Researcher: The target is a KTSC domain-containing protein from Acidobacteriota, possibly just one domain of it, and the binder is a nanobody of 121 residues.

Target sequence: MPSTVIAAMHYDAASHVLTIVYRGKRGVYHYFEVPPEEYAAFRAATSKGTYLNEIFKPKGYLFERQKASASG

Starting nanobody: QVQLVESGGGLVQAGGSLRLSCTASGYTVSDNANAWYRQAPGKERELVAAITKKGKISYADSVKGRFTISRDNTKNTVSLQMDSLKPEDTAVYYCNANLYDKYTGDESDFWGQGTQVTVSS

Folding the sequences together gives this model.
């Protein structure tokens, strides 16, 4: 897979859940206990792919991959 | 290939104890995050306990003080000691792993088949 591309991001400020919709077959991920300032920095990053891989993922937020209705 | 196999479920009287065990293969438990979830009939699956790679432990409020998550790198297992069990703890309990591959950037979650815990009054 060449670079992973984020299709969409949605942040729920009340629950501190960041939802990332990845392009391709990776699907939808919920990241828990994400502070609002993390989302703001992520949203403002010049390269969201670089931020994702070099800053966000290494921070190790607990995540859950959302099951699609037909996921195996 | 990653596999998670739960054991230790069963029928127990209220106030009793059970110890669930999750045997992992295809990864090292101390190098990754692990969690226990449960799902009661008619309810959504809920996080019960988690332990991160660095050893940070968290519990659902409903189980704090009664449940203890631990891991054993020698046996490559993650365990949930459940004390002072209540009928509302009745559920299927699932072992979960959050794996991050720093070389590919891949984040994967893996689940066991589940083990039934039934707490009778």
């Amino acid at each position: 897979m060449p670079s992973t591309v984020i299709a969409a991001m949605h942040y729920d400020a009340a629950s501190h859940v960041l939802t990332i919709v990845y392009r391709g077959k990776r699907g939808v991920y919920h990241y828990f206990e994400v502070p609002p300032e993390e989302y703001a920095a992520f949203r403002a990053a010049t390269s969201k792919g670089t931020y994702l891989n070099e800053i966000f993922k290494p921070k190790g937020y607990l995540f859950e991959r959302q099951k699609a209705s037909a996921s195996g | 290939q990653v596999q998670l196999v739960e054991s230790g479920g069963g029928l127990v009287q209220a106030g009793g104890s059970l110890r669930l065990s999750c045997t992992a293969s295809g990864y090292t438990v101390s190098d990754n995050a692990n969690a226990w979830y449960r799902q009661a009939p008619g309810k959504e699956r809920e996080l019960v306990a988690a332990i991160t790679k660095k050893g940070k432990i968290s519990y659902a409020d409903s189980v704090k003080g009664r449940f203890t998550i631990s891991r054993d790198n020698t046996k490559n297992t993650v365990s949930l000691q459940m004390d002072s069990l209540k009928p509302e703890d009745t559920a299927v309990y699932y072992c979960n792993a959050n794996l991050y591959d720093k070389y590919t950037g891949d984040e994967s979650d893996f689940w066991g088949q589940g083990t039934q815990v039934t707490v009778s009054s």

What is the site like?

Modeller: It spans the target's strand residues Tyr22, Tyr29, Tyr31, Phe32, Phe63 and Glu64, helical residues Asn53, Glu54 and Lys57 to Lys59, and loop residues Glu33 and Gly60 to Leu62. All structures and binding effects here are computed, and none is measured. Numbering runs sequentially along each chain, without an antibody scheme.

Researcher: The starting design is our running best, and each mutant builds on whichever design holds that place. What do Y100P, S108A and D109L do in the binder's CDR3?

Modeller: This mutant is a poorer predicted binder. Neither it nor the starting design can be placed reliably on the target, so contacts cannot explain the difference.

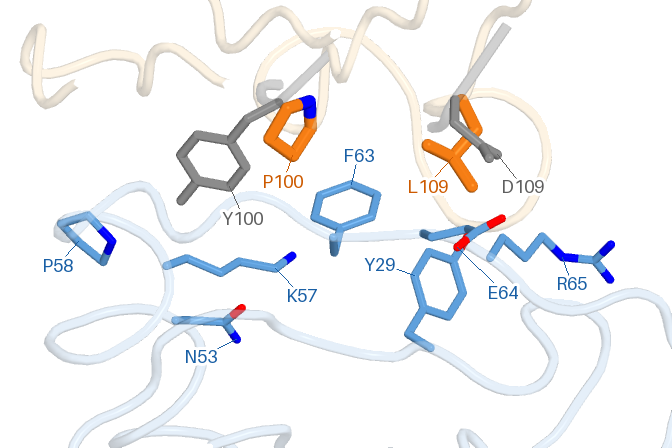
D109L and Y100P near target Asn53, Lys57, Pro58 and Phe63, with old side chains gray, new ones orange and target residues blue. These views use one predicted model apiece and draw its polar contacts as dashes; the discussion ignores those that don't recur across predictions.

Researcher: What about T52D in CDR2 with N98S in CDR3?

Modeller: The pair is predicted to be very helpful and enters the running best. The nanobody now has a credible pose. Its Ser98 rests against target Leu62 and Phe63 and hydrogen-bonds to the Phe63 backbone, while its Asp52 grazes target Gly60, Tyr61 and Leu62. A smaller side chain at 98 may let the surfaces approach, but the two edits share the credit.

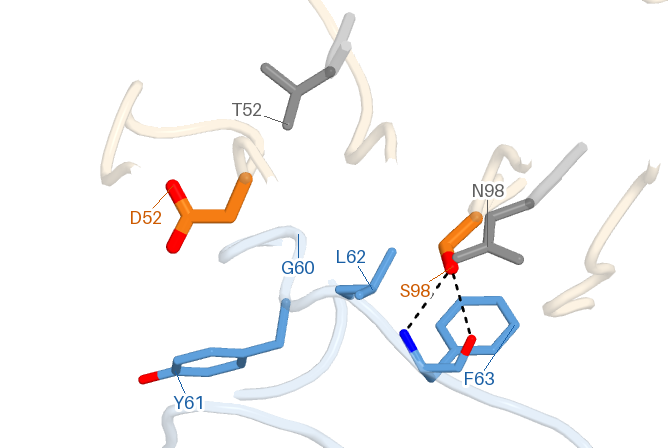
N98S and T52D with target Gly60, Tyr61, Leu62 and Phe63.

Researcher: And K54M, in CDR2?

Modeller: It gives a much better predicted binder and is carried forward. The binder's Lys54 only brushes target Lys59, whereas Met54 lies against both Lys59 and Tyr61. Methionine probably suits the lysine's hydrocarbon stem and the aromatic ring, and it also removes a positive charge beside another.

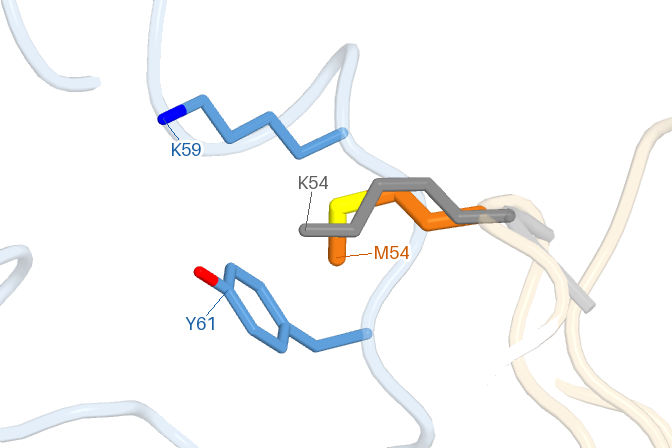
K54M with target Lys59 and Tyr61.

Researcher: How does S58H in CDR2 fare with L99Y in CDR3?

Modeller: Together they are predicted to be harmful. The binder's His58 keeps serine's contact with target Glu33 and adds a hydrogen bond, while Tyr99, like leucine, hardly reaches target Phe63. However, binder Tyr100 loses its hydrogen bond to the backbone of target Asn53. That loss may outweigh the gain, though either edit could be responsible.

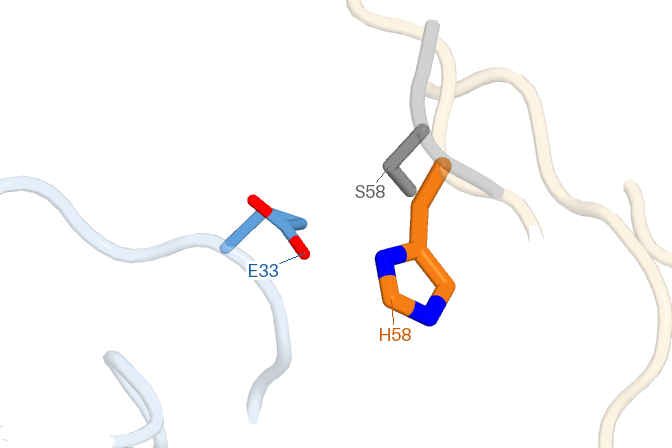
S58H with target Glu33.

Researcher: What happens with L99P and E107H, both in CDR3?

Modeller: The result is a far poorer predicted binder, with no dependable pose. In the running best, Leu99 only skims target Phe63, but Glu107 hydrogen-bonds to target Tyr31, bonds through its backbone to Tyr29, and nestles among Tyr31, Lys57 and Phe63. Histidine may fit there badly, or proline may distort the loop.

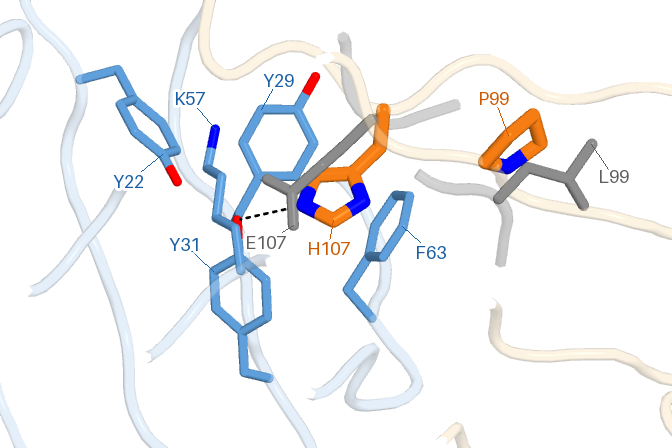
E107H and L99P with target Tyr22, Tyr29, Tyr31, Lys57 and Phe63.

Researcher: What does S98L do alone?

Modeller: This edit is predicted to be very harmful, and the pose again becomes uncertain. The binder's Ser98 sits against target Leu62 and Phe63. Leucine might seem to suit such hydrophobic neighbours, but its branched side chain is probably too bulky, and it cannot make serine's hydrogen bond.

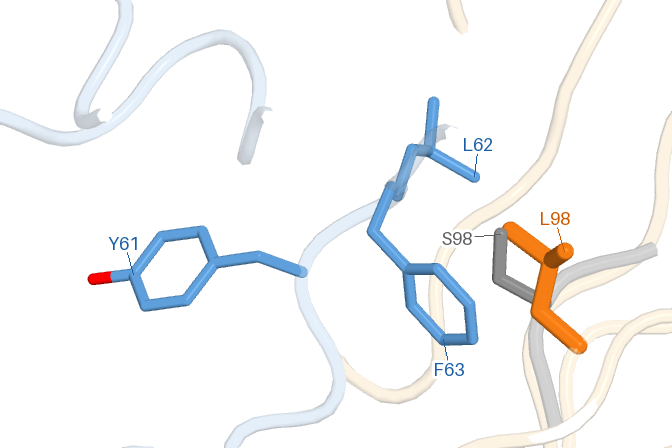
S98L with target Tyr61, Leu62 and Phe63.

Researcher: What about S98Q, E107L and D109E, all in CDR3?

Modeller: That mutant is a poorer predicted binder. Its Gln98 keeps serine's contacts, and Glu109 lies closer against target Phe63 than aspartate does. Its Leu107 still touches target Tyr31, Lys57 and Phe63 but loses the hydrogen bonds to Tyr29 and Tyr31, a plausible cost. Target Leu62 also trades contact with binder Ala35 for Ala50, suggesting a shift in fit. No single edit can be blamed.

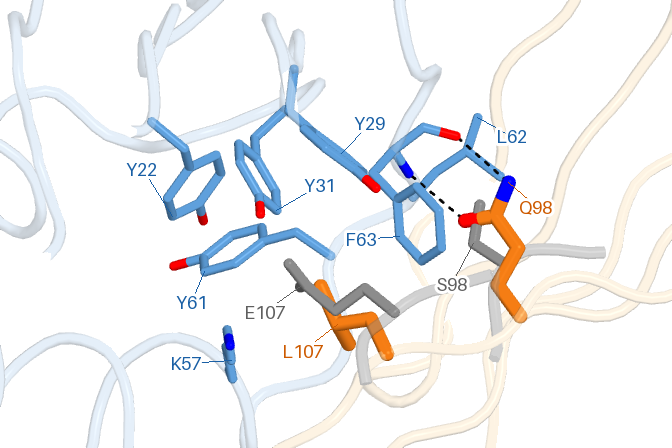
E107L and S98Q with target Tyr29, Tyr31, Lys57, Leu62 and Phe63.

Researcher: And D52K, reversing a charge in CDR2?

Modeller: It is predicted to be strongly harmful. Unlike the lightly touching Asp52, the binder's Lys52 forms a salt bridge with target Glu33. Binder Arg45 also pairs with target Glu64, Ser58 hydrogen-bonds to Glu33, and Asp109 settles against Phe63. But binder Lys53 and Met54 both leave target Lys59, and Lys53 loses its backbone-to-backbone hydrogen bond with target Gly60. Those CDR2 contacts seem worth more than the gains.

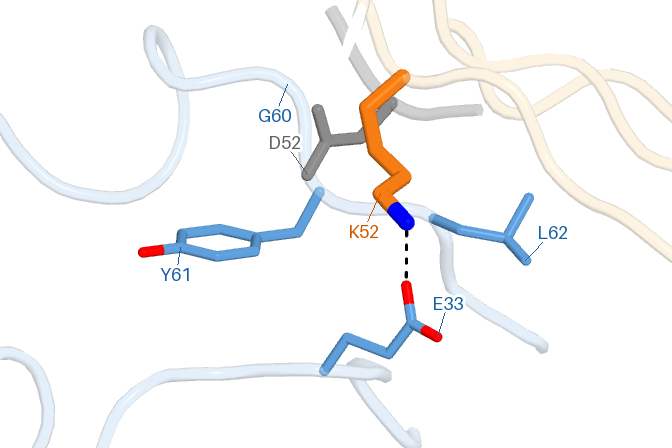
D52K with target Glu33, Gly60, Tyr61 and Leu62.

Researcher: How does D52R compare with the running best?

Modeller: It too makes a much poorer predicted binder. The binder's Arg52 leans on target Tyr61, and the same gains appear at Arg45, Ser58 and Asp109. Yet binder Lys53 pulls away from target Lys59 and Gly60, again losing the backbone bond. A long, positive side chain at 52 appears to unseat its neighbour.

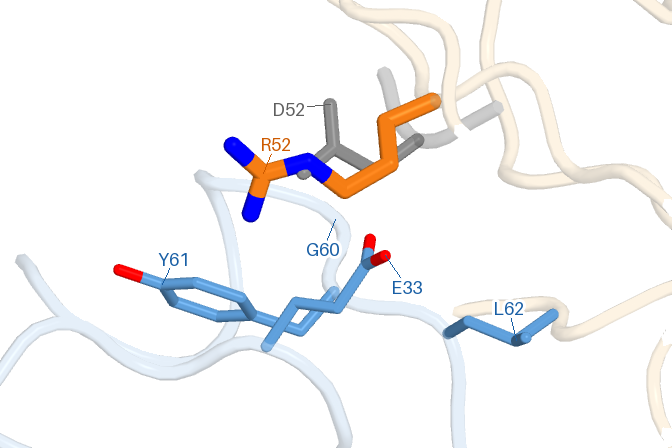
D52R with target Glu33, Gly60, Tyr61 and Leu62.

Researcher: What comes of N34H in CDR1 with G105K and D109S in CDR3?

Modeller: The combination is a better predicted binder and becomes the running best. Binder Gly105 offers only a backbone hydrogen bond to target Lys57. Lys105 keeps that, lies along target Asn53 and forms a salt bridge with Glu54. Like their predecessors, binder His34 only grazes target Leu62 and Ser109 only grazes Phe63. Lysine reaching the helix is the likeliest explanation, though it is not isolated.

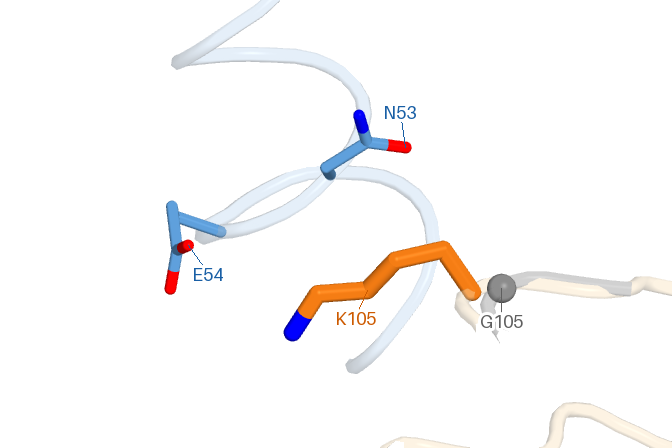
G105K with target Asn53 and Glu54.

Researcher: Suppose two positions revert, with D52T and K105G?

Modeller: The reversions are predicted to be harmful. The binder's Gly105 keeps its backbone bond but gives up target Asn53 and Glu54. Its Asp52, which by now rests on target Tyr61, becomes a threonine that just reaches Gly60, and binder Met54 loses target Lys59 and Tyr61. A new salt bridge from binder Glu107 to target Lys57 apparently does not compensate. Either reversion could carry the cost.

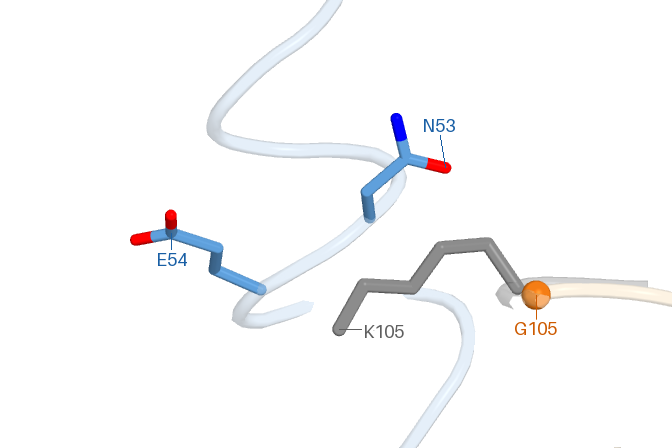
K105G with target Asn53 and Glu54.

Researcher: And D52T with S98Q and Y100F?

Modeller: This is a far poorer predicted binder. Its Phe100 still sits against target Lys57 and Pro58 but, lacking tyrosine's hydroxyl, loses the hydrogen bond to the Asn53 backbone. Its Thr52 leaves target Tyr61, and its Lys53 loses target Lys59 and the Gly60 backbone bond. Binder Gln98 retains serine's contacts, while target Leu62 exchanges binder Ala33 for Ala50. Several losses may be adding up.

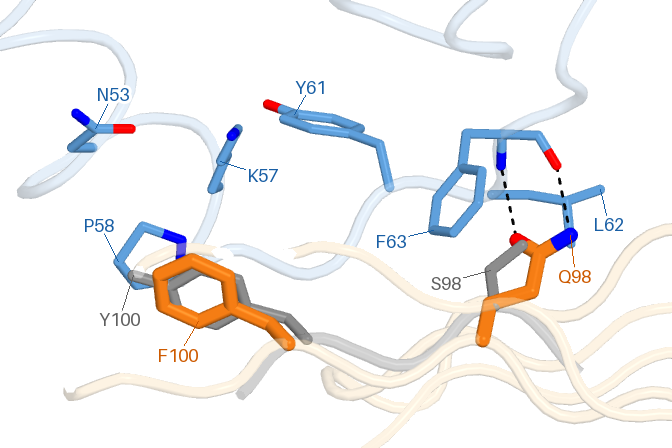
S98Q and Y100F with target Asn53, Lys57, Pro58, Leu62 and Phe63.

Researcher: What does S98Q do by itself?

Modeller: It is predicted to be harmful, though less so than that triple edit. The binder's Gln98 touches target Leu62 and Phe63 and bonds to the Phe63 backbone just as serine does, and binder Ala50 gains contact with Leu62. The contacts don't explain the decline, although the longer side chain may be cramped.

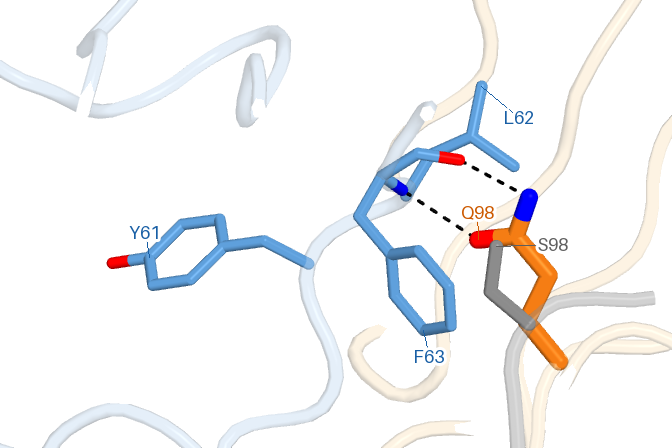
S98Q with target Tyr61, Leu62 and Phe63.

Researcher: What about S98A with L99M?

Modeller: The pair is predicted to be harmless but brings no clear gain, so the running best stays. The binder's Ala98 remains against target Leu62 and Phe63 without the hydrogen bond, and Met99, like leucine, scarcely meets Phe63. Small size may matter more at 98 than the hydroxyl, although a new salt bridge between binder Glu107 and target Lys57 could mask a loss.

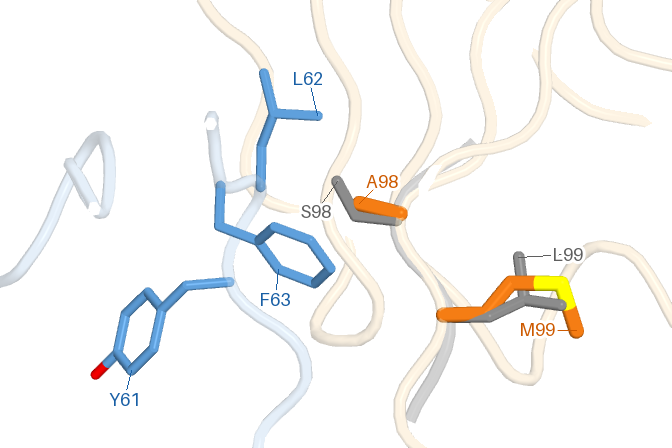
S98A and L99M with target Tyr61, Leu62 and Phe63.

Researcher: How do H34M and A35F in CDR1 fare with M54T in CDR2?

Modeller: They are predicted to be very harmful, leaving no trustworthy pose. In the running best, His34 brushes target Leu62 and Ala35 sits directly against it, so phenylalanine at 35 may have no room. Threonine at 54 may also be too short to replace methionine against target Lys59 and Tyr61. These effects cannot be separated.

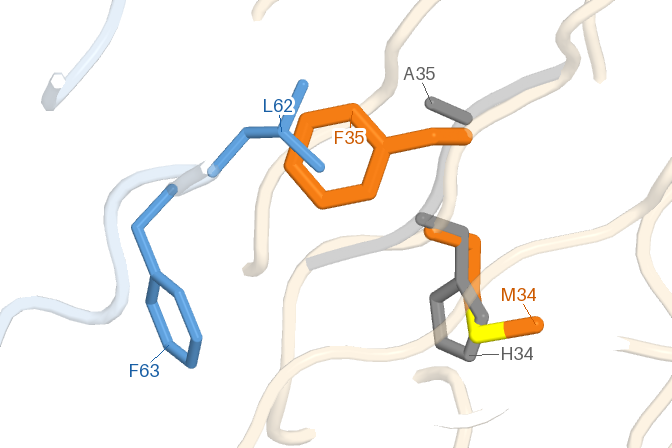
A35F and H34M, with the mutant overlaid on the earlier design's pose, near target Leu62 and Phe63.

Researcher: And K56H, in CDR2?

Modeller: The edit is predicted to be harmless, with about the same outcome as the running best, and is not kept. The binder's Lys56 lies against target Glu33, while His56 only skims Glu33, Pro35 and Tyr61. That lysine contact seems to contribute little.

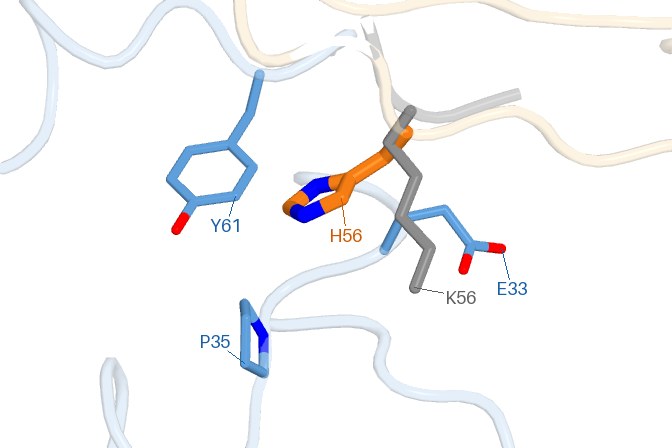
K56H with target Glu33, Pro35 and Tyr61.

Researcher: Which design comes out best overall?

Modeller: The one carrying N34H, T52D, K54M, N98S, G105K and D109S. It is a far better predicted binder than the start, and its interface is modelled with confidence.

Final sequence: QVQLVESGGGLVQAGGSLRLSCTASGYTVSDNAHAWYRQAPGKERELVAAIDKMGKISYADSVKGRFTISRDNTKNTVSLQMDSLKPEDTAVYYCNASLYDKYTKDESSFWGQGTQVTVSS

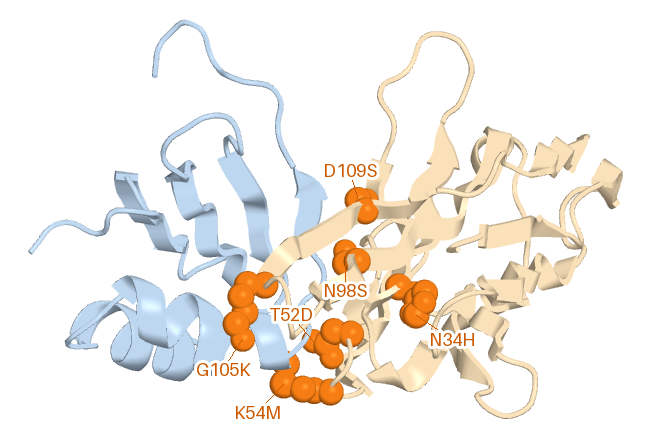
The whole final complex, with the target pale blue, the binder pale orange and side chains that differ from the start as orange spheres.

Researcher: What does this target want from a binder?

Modeller: The predictions favor a close fit around target Leu62 and Phe63, with small side chains at binder 33, 35 and especially 98, where serine works and alanine appears tolerated. In CDR2 they favor a short aspartate at 52, Lys53 holding the backbone of target Gly60, and hydrophobic Met54 against target Lys59 and Tyr61.

In CDR3, the favored design uses Tyr100 to bond to the target's Asn53 backbone, Lys105 to pair with target Glu54, and Glu107 to bond to target Tyr31, though these positions change only alongside others. From the framework, Tyr37 and Arg45 engage target Glu64, and Leu47 covers target Phe32 and Leu62.

The predictions argue against leucine or glutamine at binder 98, lysine or arginine at 52 and, less certainly, bulk at 35 or proline at 99. They also warn against gaining a salt bridge or hydrogen bond at the expense of existing bonds to the target's backbone.